# Fitting a nanobody to a reactive intermediate/imine deaminase

A protein surface that mixes charged and hydrophobic side chains poses a double problem. A binder has to cover the nonpolar parts while leaving each charge either a partner or access to water. The site considered here, on a reactive intermediate/imine deaminase from the Terrabacteria group, is such a surface. Its helices carry lysines and acidic residues among leucine, valine and proline, and a neighboring loop presents histidine, threonine and asparagine.

Target sequence: MSAKKTYDGPIAAAGAPYSPVVEANGLVFISGQIPLDPKSRTVVMGDIHEQTKQTLDNLLGALKAAGCGPEDVLKTTIFLTDIGHYGIVNTIYGEVFHTNPPARSAVQVAALPFNVLIEIEAVAVKPD

Starting nanobody (VHH): EVQLVESGGGVVQPGRSLRLSCAASGFTLSYHGLHWVRQAPGKGLEWIGYIIRLGFTKYNPSLKSLVTISRDDSTNTLYLQMNSLRAEDTAIYYCAKTGPGASGRNPLETLGYWGKGTLVTVSS

The two are predicted to dock like this:
């Protein structure tokens, strides 16, 4: 039986029924990150540009907590409330995931928590 | 307009260290993928490494022990520290930025903006 480990990322779960980061058998699962400011714990009040930047920073912070970097990411899933933002998101996302990028899904959903515009989850592998 | 200007090149003796600078303007350096690349006389481009958001770095495995990439967000400046320089390290050194939405398996395929380069000559 592999030992399951959990970590906090930049945004702690604060008693909610999920773990920000879960690790087992060399795999790391990152809960969907939303554009919360980790200091104030409030939604970033900007448009899709600001929200994508904050979401990616929260994702990178969660990866760092697990000892991973962007090159260790195997899969991302991008949830958007408006697929029309795809191009803007691609530009910002590509500053992080440009070389040998992970597998990806990008989909439009009816709503996201706190009425945010974007959420990103990831699966990574621990580096040796 | 994105601009990248390298400096700090010159003639250096084998075994010495050298730090190159790249002054960036037209974008916030810390939000973007920044690379160092070199080209030795008569050779193709050789990727050195990159730095991205939150300071994550990755290096060409053949050069990893010789180089360190860093940045100073307050001056919007990228650095390449090179140690124990050898004659084979003689090259034009470029800093480069990823293009909008560009990606590829080879880091060189992702680069859309280039500086003019700075020459480093390692000779006694």
């Amino acid at each position: 039986m592999s030992a399951k480990k959990t970590y906090d990322g930049p945004i702690a779960a604060a008693g909610a029924p999920y773990s920000p980061v879960v690790e087992a058998n060399g795999l790391v699962f990152i809960s969907g990150q939303i554009p919360l400011d980790p200091k104030s714990r409030t939604v970033v009040m900007g448009d899709i540009h600001e929200q994508t930047k904050q979401t990616l920073d929260n994702l990178l912070g969660a990866l760092k907590a697990a000892g991973c970097g962007p090159e260790d990411v195997l899969k991302t899933t991008i949830f958007l409330t408006d697929i029309g933002h795809y191009g803007i998101v691609n530009t910002i996302y590509g500053e992080v995931f440009h070389t040998n990028p992970p597998a990806r899904s990008a989909v439009q959903v009816a709503a996201l928590p706190f009425n945010v515009l974007i959420e990103i989850e990831a699966v990574a592998v621990k580096p040796d | 307009e994105v601009q990248l200007v390298e400096s700090g090149g010159g003639v250096v003796q084998p075994g010495r260290s050298l730090r190159l600078s790249c002054a960036a303007s037209g974008f916030t350096l810390s939000y973007h993928g920044l690379h160092w690349v070199r080209q030795a006389p008569g050779k193709g481009l050789e990727w050195i490494g990159y730095i991205i958001r939150l300071g994550f770095t990755k290096y060409n495995p053949s050069l990893k022990s010789l180089v360190t990439i860093s940045r100073d967000d307050s001056t919007n400046t990228l650095y390449l520290q090179m140690n124990s320089l050898r004659a084979e390290d003689t090259a034009i050194y470029y800093c480069a930025k990823t293009g909008p939405g560009a990606s590829g398996r080879n880091p060189l395929e992702t680069l859309g903006y280039w500086g003019k380069g700075t020459l480093v000559t390692v000779s006694s």

Residues are numbered sequentially along each chain, not by an antibody convention. All structures are computed rather than measured, as is every verdict on whether a replacement strengthens binding, weakens it or leaves it alone. Each trial is made on the best design so far, called the template, and is compared with it.

## Trial 1: L54T

The replacement L54T, in the binder's CDR2, is predicted to be strongly deleterious. In the template, L54 rests against L60 on a target helix, whereas the threonine variant cannot be placed on the target with confidence. Threonine is shorter and more polar than leucine, so it probably fails to maintain this hydrophobic contact. The template keeps L54.

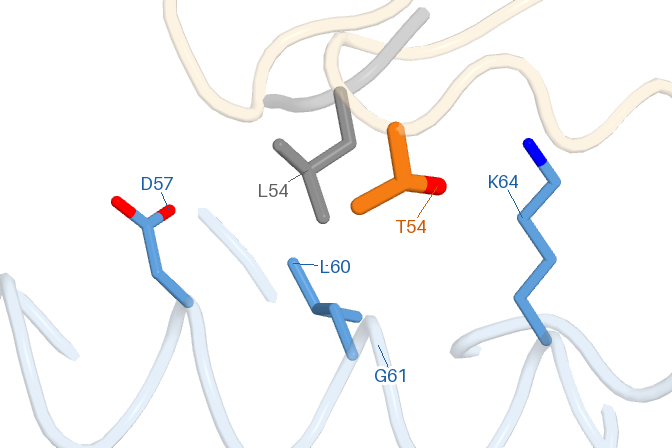
L54T is shown with the old side chain in gray, the new one in orange and target residues D57, L60, G61 and K64 in blue. Dashes in these pictures mark polar contacts in a single prediction; the text goes by what most predictions agree on, which may be fewer bonds.

## Trial 2: R105K

In CDR3, R105K is predicted to be neutral. The arginine only grazes T99 and N100 of the target loop, and lysine does the same. Exchanging one long cation for another seems to matter little at the margin of the interface, and R105 stays.

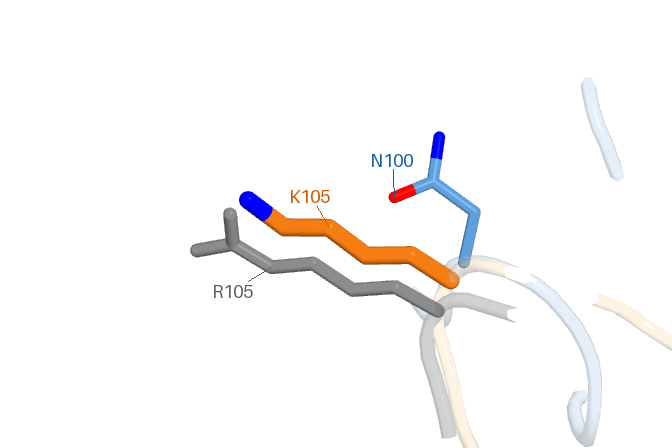
R105K appears beside target residue N100.

## Trial 3: T98V

The prediction for T98V, near the start of CDR3, is neutral. Binder T98 hydrogen-bonds to target E95 and lies against target H98. Valine has nearly the same shape, with a methyl in place of the hydroxyl, so it keeps the H98 contact and gives up the hydrogen bond. That bond apparently brings little net benefit here. The template is unchanged.

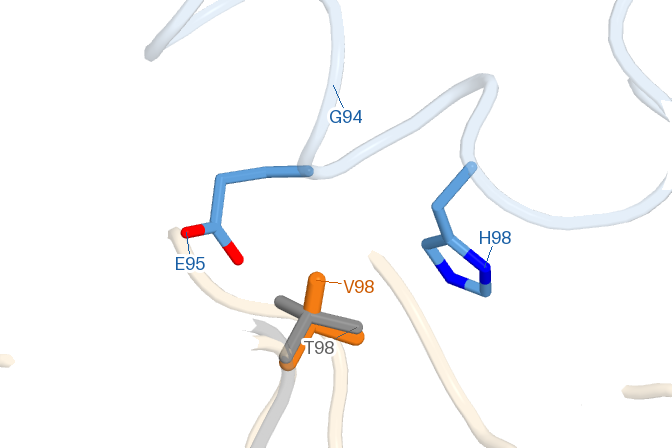
T98V is drawn with target residues G94, E95 and H98.

## Trial 4: L54E

L54E, in CDR2, is predicted to be highly deleterious. Leucine's contact with target L60 gives way to a model with no dependable binding arrangement. Glutamate would bring a charge to a nonpolar contact, close to the target's acidic D57. Together with the threonine result, this suggests that position 54 needs a hydrophobic side chain, and leucine is retained.

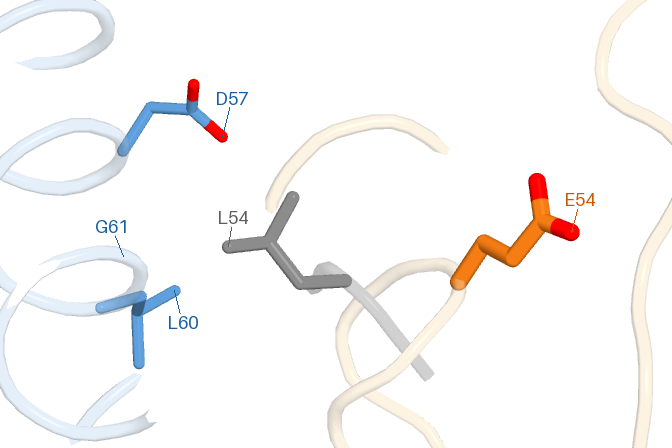
Target residues D57, L60 and G61 accompany L54E.

## Trial 5: T98D

A strongly deleterious effect is predicted for T98D in CDR3. Threonine engages target E95 and H98, but the aspartate variant's position is too uncertain for contacts to be assigned. Since valine is tolerated, loss of the hydroxyl is an unlikely explanation. More plausibly, the new carboxylate repels that of E95. The replacement is discarded.

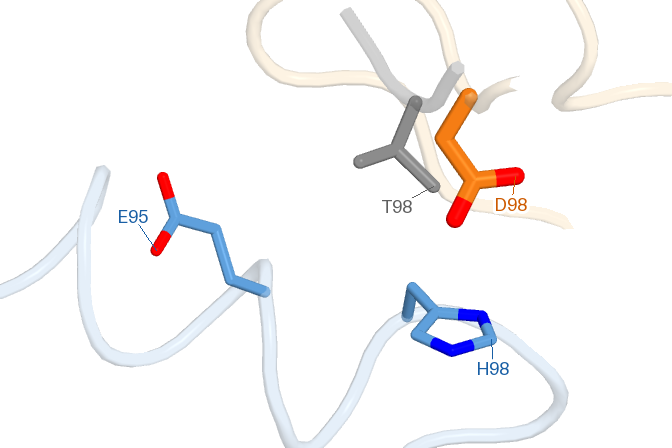
T98D is seen next to target residues E95 and H98.

## Trial 6: Y31S

Y31S, in CDR1, comes out as neutral in the prediction. The tyrosine makes only glancing contact with target K53 and E95, and serine just brushes E95. When a large ring can be removed with so little effect, it is probably contributing little. The template keeps Y31.

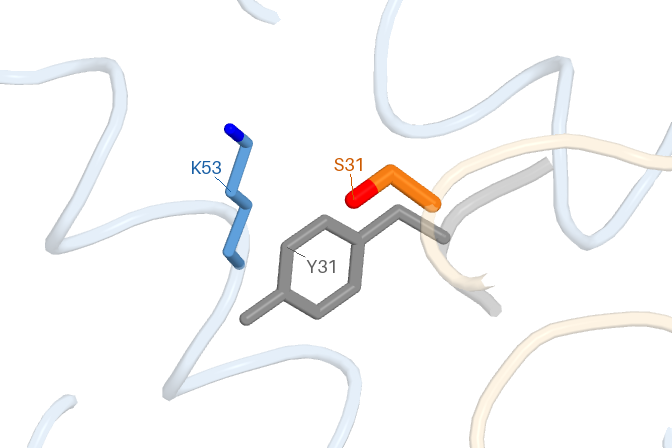
This view shows Y31S and target residue K53.

## Trial 7: T98R

The CDR3 replacement T98R is predicted to be deleterious. Arginine might seem a natural partner for target E95, yet threonine's contacts with E95 and H98 are exchanged for a complex that cannot be modelled reliably. A likely reason is that a long, charged side chain does not fit a space suited to threonine or valine. Opposite charges help only when geometry lets them meet. T98 stays.

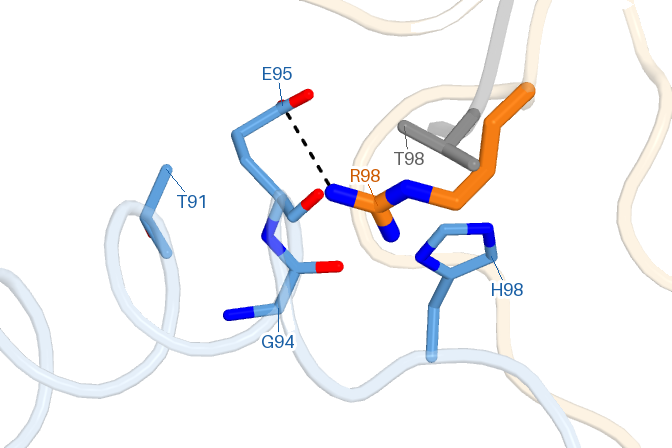
T98R is displayed among target residues T91, G94, E95 and H98.

## Trial 8: T110Q

Further along CDR3, T110Q is predicted to be severely deleterious. T110 is among the binder side chains gathered around target H98, and with glutamine no trustworthy placement emerges. The longer, more flexible amide may crowd the histidine or disturb the shape of CDR3, although the contacts cannot distinguish these possibilities. The template retains threonine.

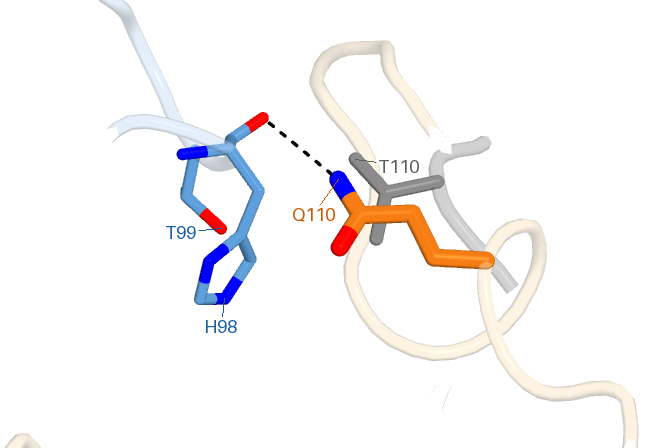
T110Q is pictured with target residues H98 and T99.

## Trial 9: F56R

For F56R, in CDR2, the predicted effect is strongly deleterious. The phenylalanine ring lies across target L60, K64, G69 and P70, while the arginine variant finds no well-defined binding mode. This patch offers mostly nonpolar surface, including the hydrocarbon stem of K64. Arginine would probably cover it poorly and bring a positive charge near that lysine. F56 is kept.

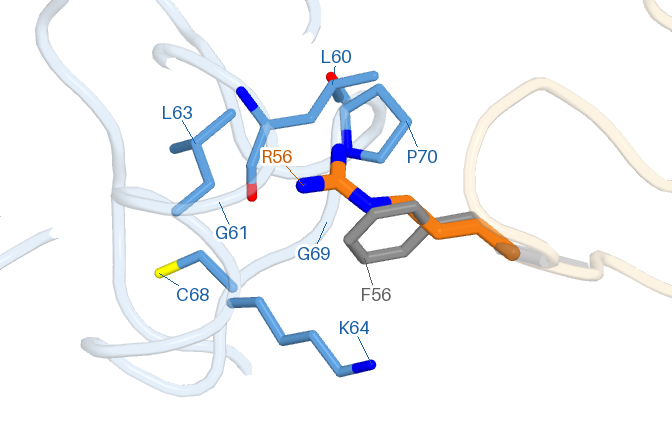
The F56R variant is laid onto the earlier design's pose, with target residues including L60, K64, G69 and P70.

## Trial 10: Y31D

Y31D, in CDR1, is predicted to be beneficial. Where tyrosine only skims target K53 and E95, aspartate forms a salt bridge with K53. The binder's R53 also gains a contact with that target lysine. Because serine at position 31 is neutral, the gain seems to come from the added negative charge more than from removal of the ring. Y31D is carried into the template.

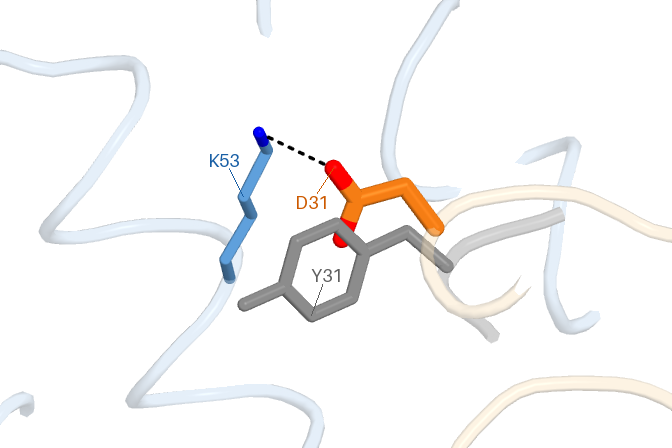
Y31D is shown alongside target residue K53.

## Trial 11: T98V

On the template that now carries D31, T98V is predicted to be beneficial. As before, valine stays against target H98 and gives up the hydrogen bond to target E95. The binder's Y50 also loses its contact with H98.

These contacts do not explain the gain, or why it appears only now. The backgrounds of trials 3 and 11 differ solely at position 31, which shows that a replacement's predicted value can depend on the rest of the sequence. V98 joins D31 in the template.

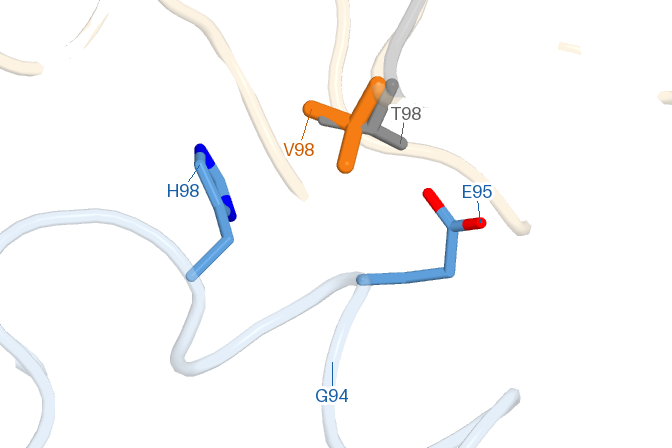
Target residues G94, E95 and H98 are drawn around T98V.

## Trial 12: S103P

S103P, in the middle of CDR3, is predicted to be deleterious. Serine touches target H98. Proline keeps that contact and adds target P101, while binder Y50 regains its contact with H98, so lost packing is not the evident cause. Proline restricts the backbone, and it may strain the adjacent binder residue G104, which makes backbone-to-backbone hydrogen bonds with target H98 and N100. The template keeps S103.

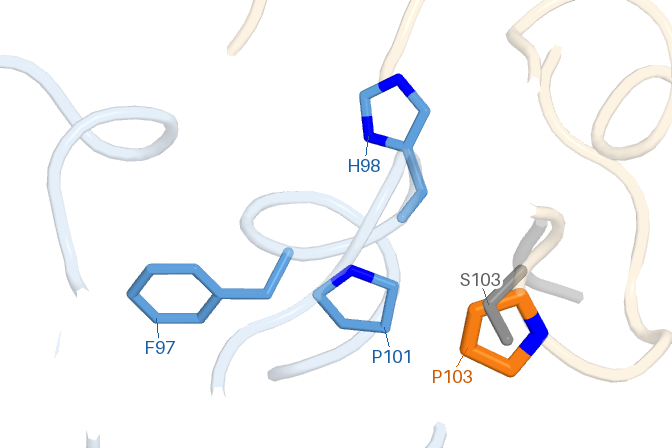
S103P appears with target residues F97, H98 and P101.

## Trial 13: R105K

With D31 and V98 present, R105K in CDR3 is again predicted to be neutral. Either side chain makes only marginal contact with target T99 and N100. Unlike T98V, this replacement behaves alike in both backgrounds, and it is not adopted.

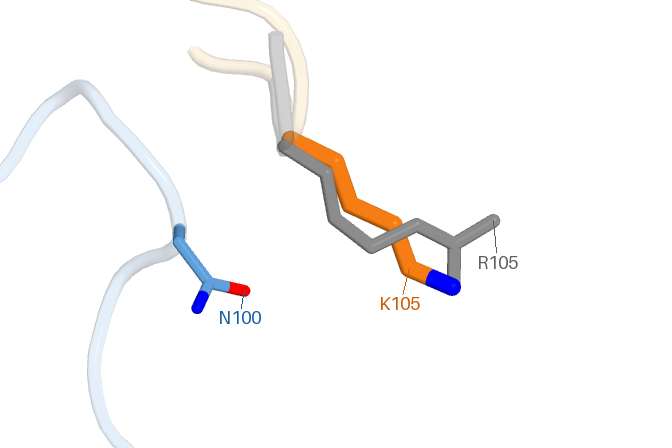
This close-up shows R105K and target residue N100.

## Trial 14: G33S

A beneficial effect is predicted for G33S in CDR1. Glycine offers only a backbone hydrogen bond to target E95. Serine preserves it, fits against target E95 and H98, and adds a hydrogen bond to H98. Elsewhere in the binder, Y50 returns to H98, while H35 loses its hydrogen bond to that residue.

The target histidine thus changes hydrogen-bond partners, and the small serine side chain probably fills space that glycine leaves empty. The template now carries D31, S33 and V98.

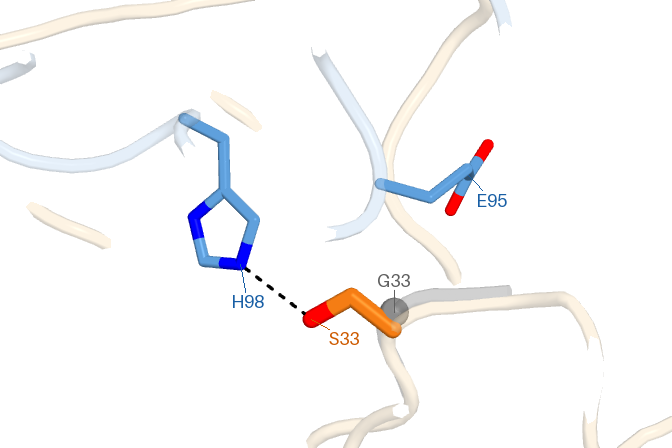
G33S is drawn beside target residues E95 and H98.

## Trial 15: S33M

At the same CDR1 position, S33M is predicted to be strongly deleterious. Methionine retains the backbone hydrogen bond to target E95 and still touches E95 and H98, but serine's hydrogen bond to H98 disappears. Binder Y50 loses its contact with that histidine, and a new backbone hydrogen bond to it from binder A102 evidently does not compensate. Methionine is probably too bulky for this spot, besides lacking the hydroxyl. S33 remains.

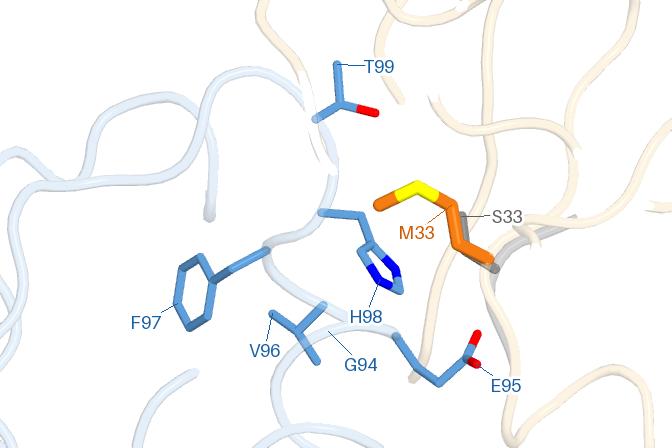
S33M is shown with the target stretch from G94 to T99.

## Trial 16: P107S

P107S, in CDR3, is predicted to be neutral. Proline leans on target T99, whereas serine hydrogen-bonds to it. Meanwhile, binder H32 loses its hydrogen bond to target E95. The gains and losses may roughly cancel, particularly since a new hydrogen bond often just replaces one with water. The template keeps P107.

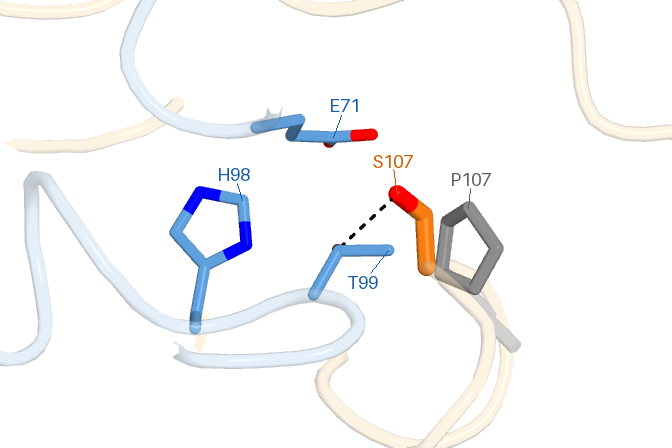
P107S is pictured with target residues E71, H98 and T99.

## The resulting design

The best design is Y31D+G33S+T98V. Its interface is modelled with confidence, and it is predicted to be a large improvement on the starting nanobody.

Final sequence: EVQLVESGGGVVQPGRSLRLSCAASGFTLSDHSLHWVRQAPGKGLEWIGYIIRLGFTKYNPSLKSLVTISRDDSTNTLYLQMNSLRAEDTAIYYCAKVGPGASGRNPLETLGYWGKGTLVTVSS

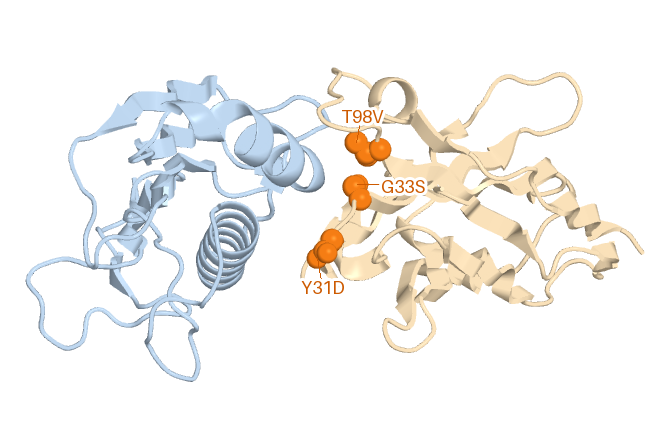
The whole final complex is shown with the target in pale blue, the binder in pale orange and the side chains that differ from the start as orange spheres.

## What this target wants from a binder

Around target E95 and H98, the predictions favor compact, uncharged side chains: serine at binder position 33, valine at 98, serine at 103 and threonine at 110. Binder H32 hydrogen-bonds to E95, Y50 touches H98 while hydrogen-bonding to target E71, and G104 pairs with the backbone of the target loop. The replacements to avoid here are aspartate or arginine at 98, methionine at 33, glutamine at 110 and proline at 103.

In CDR2, the predictions favor keeping the hydrophobic residues. F56 covers the patch around target L60 and P70, and I52 meets target V96. L54 rests on target L60 in the starting model and on nearby D57 in the final one. Every polar or charged replacement tried at 54 or 56 is predicted to be strongly deleterious.

Charge is favored where it can reach a partner, as binder D31 does with target K53 and binder R53 with target D57. Positions 105 and 107 tolerate the replacements tried without gaining from them. Overall, the predictions favor a binder that preserves its hydrophobic CDR2 contacts, offers an acidic side chain to target K53, and surrounds target H98 closely without crowding it.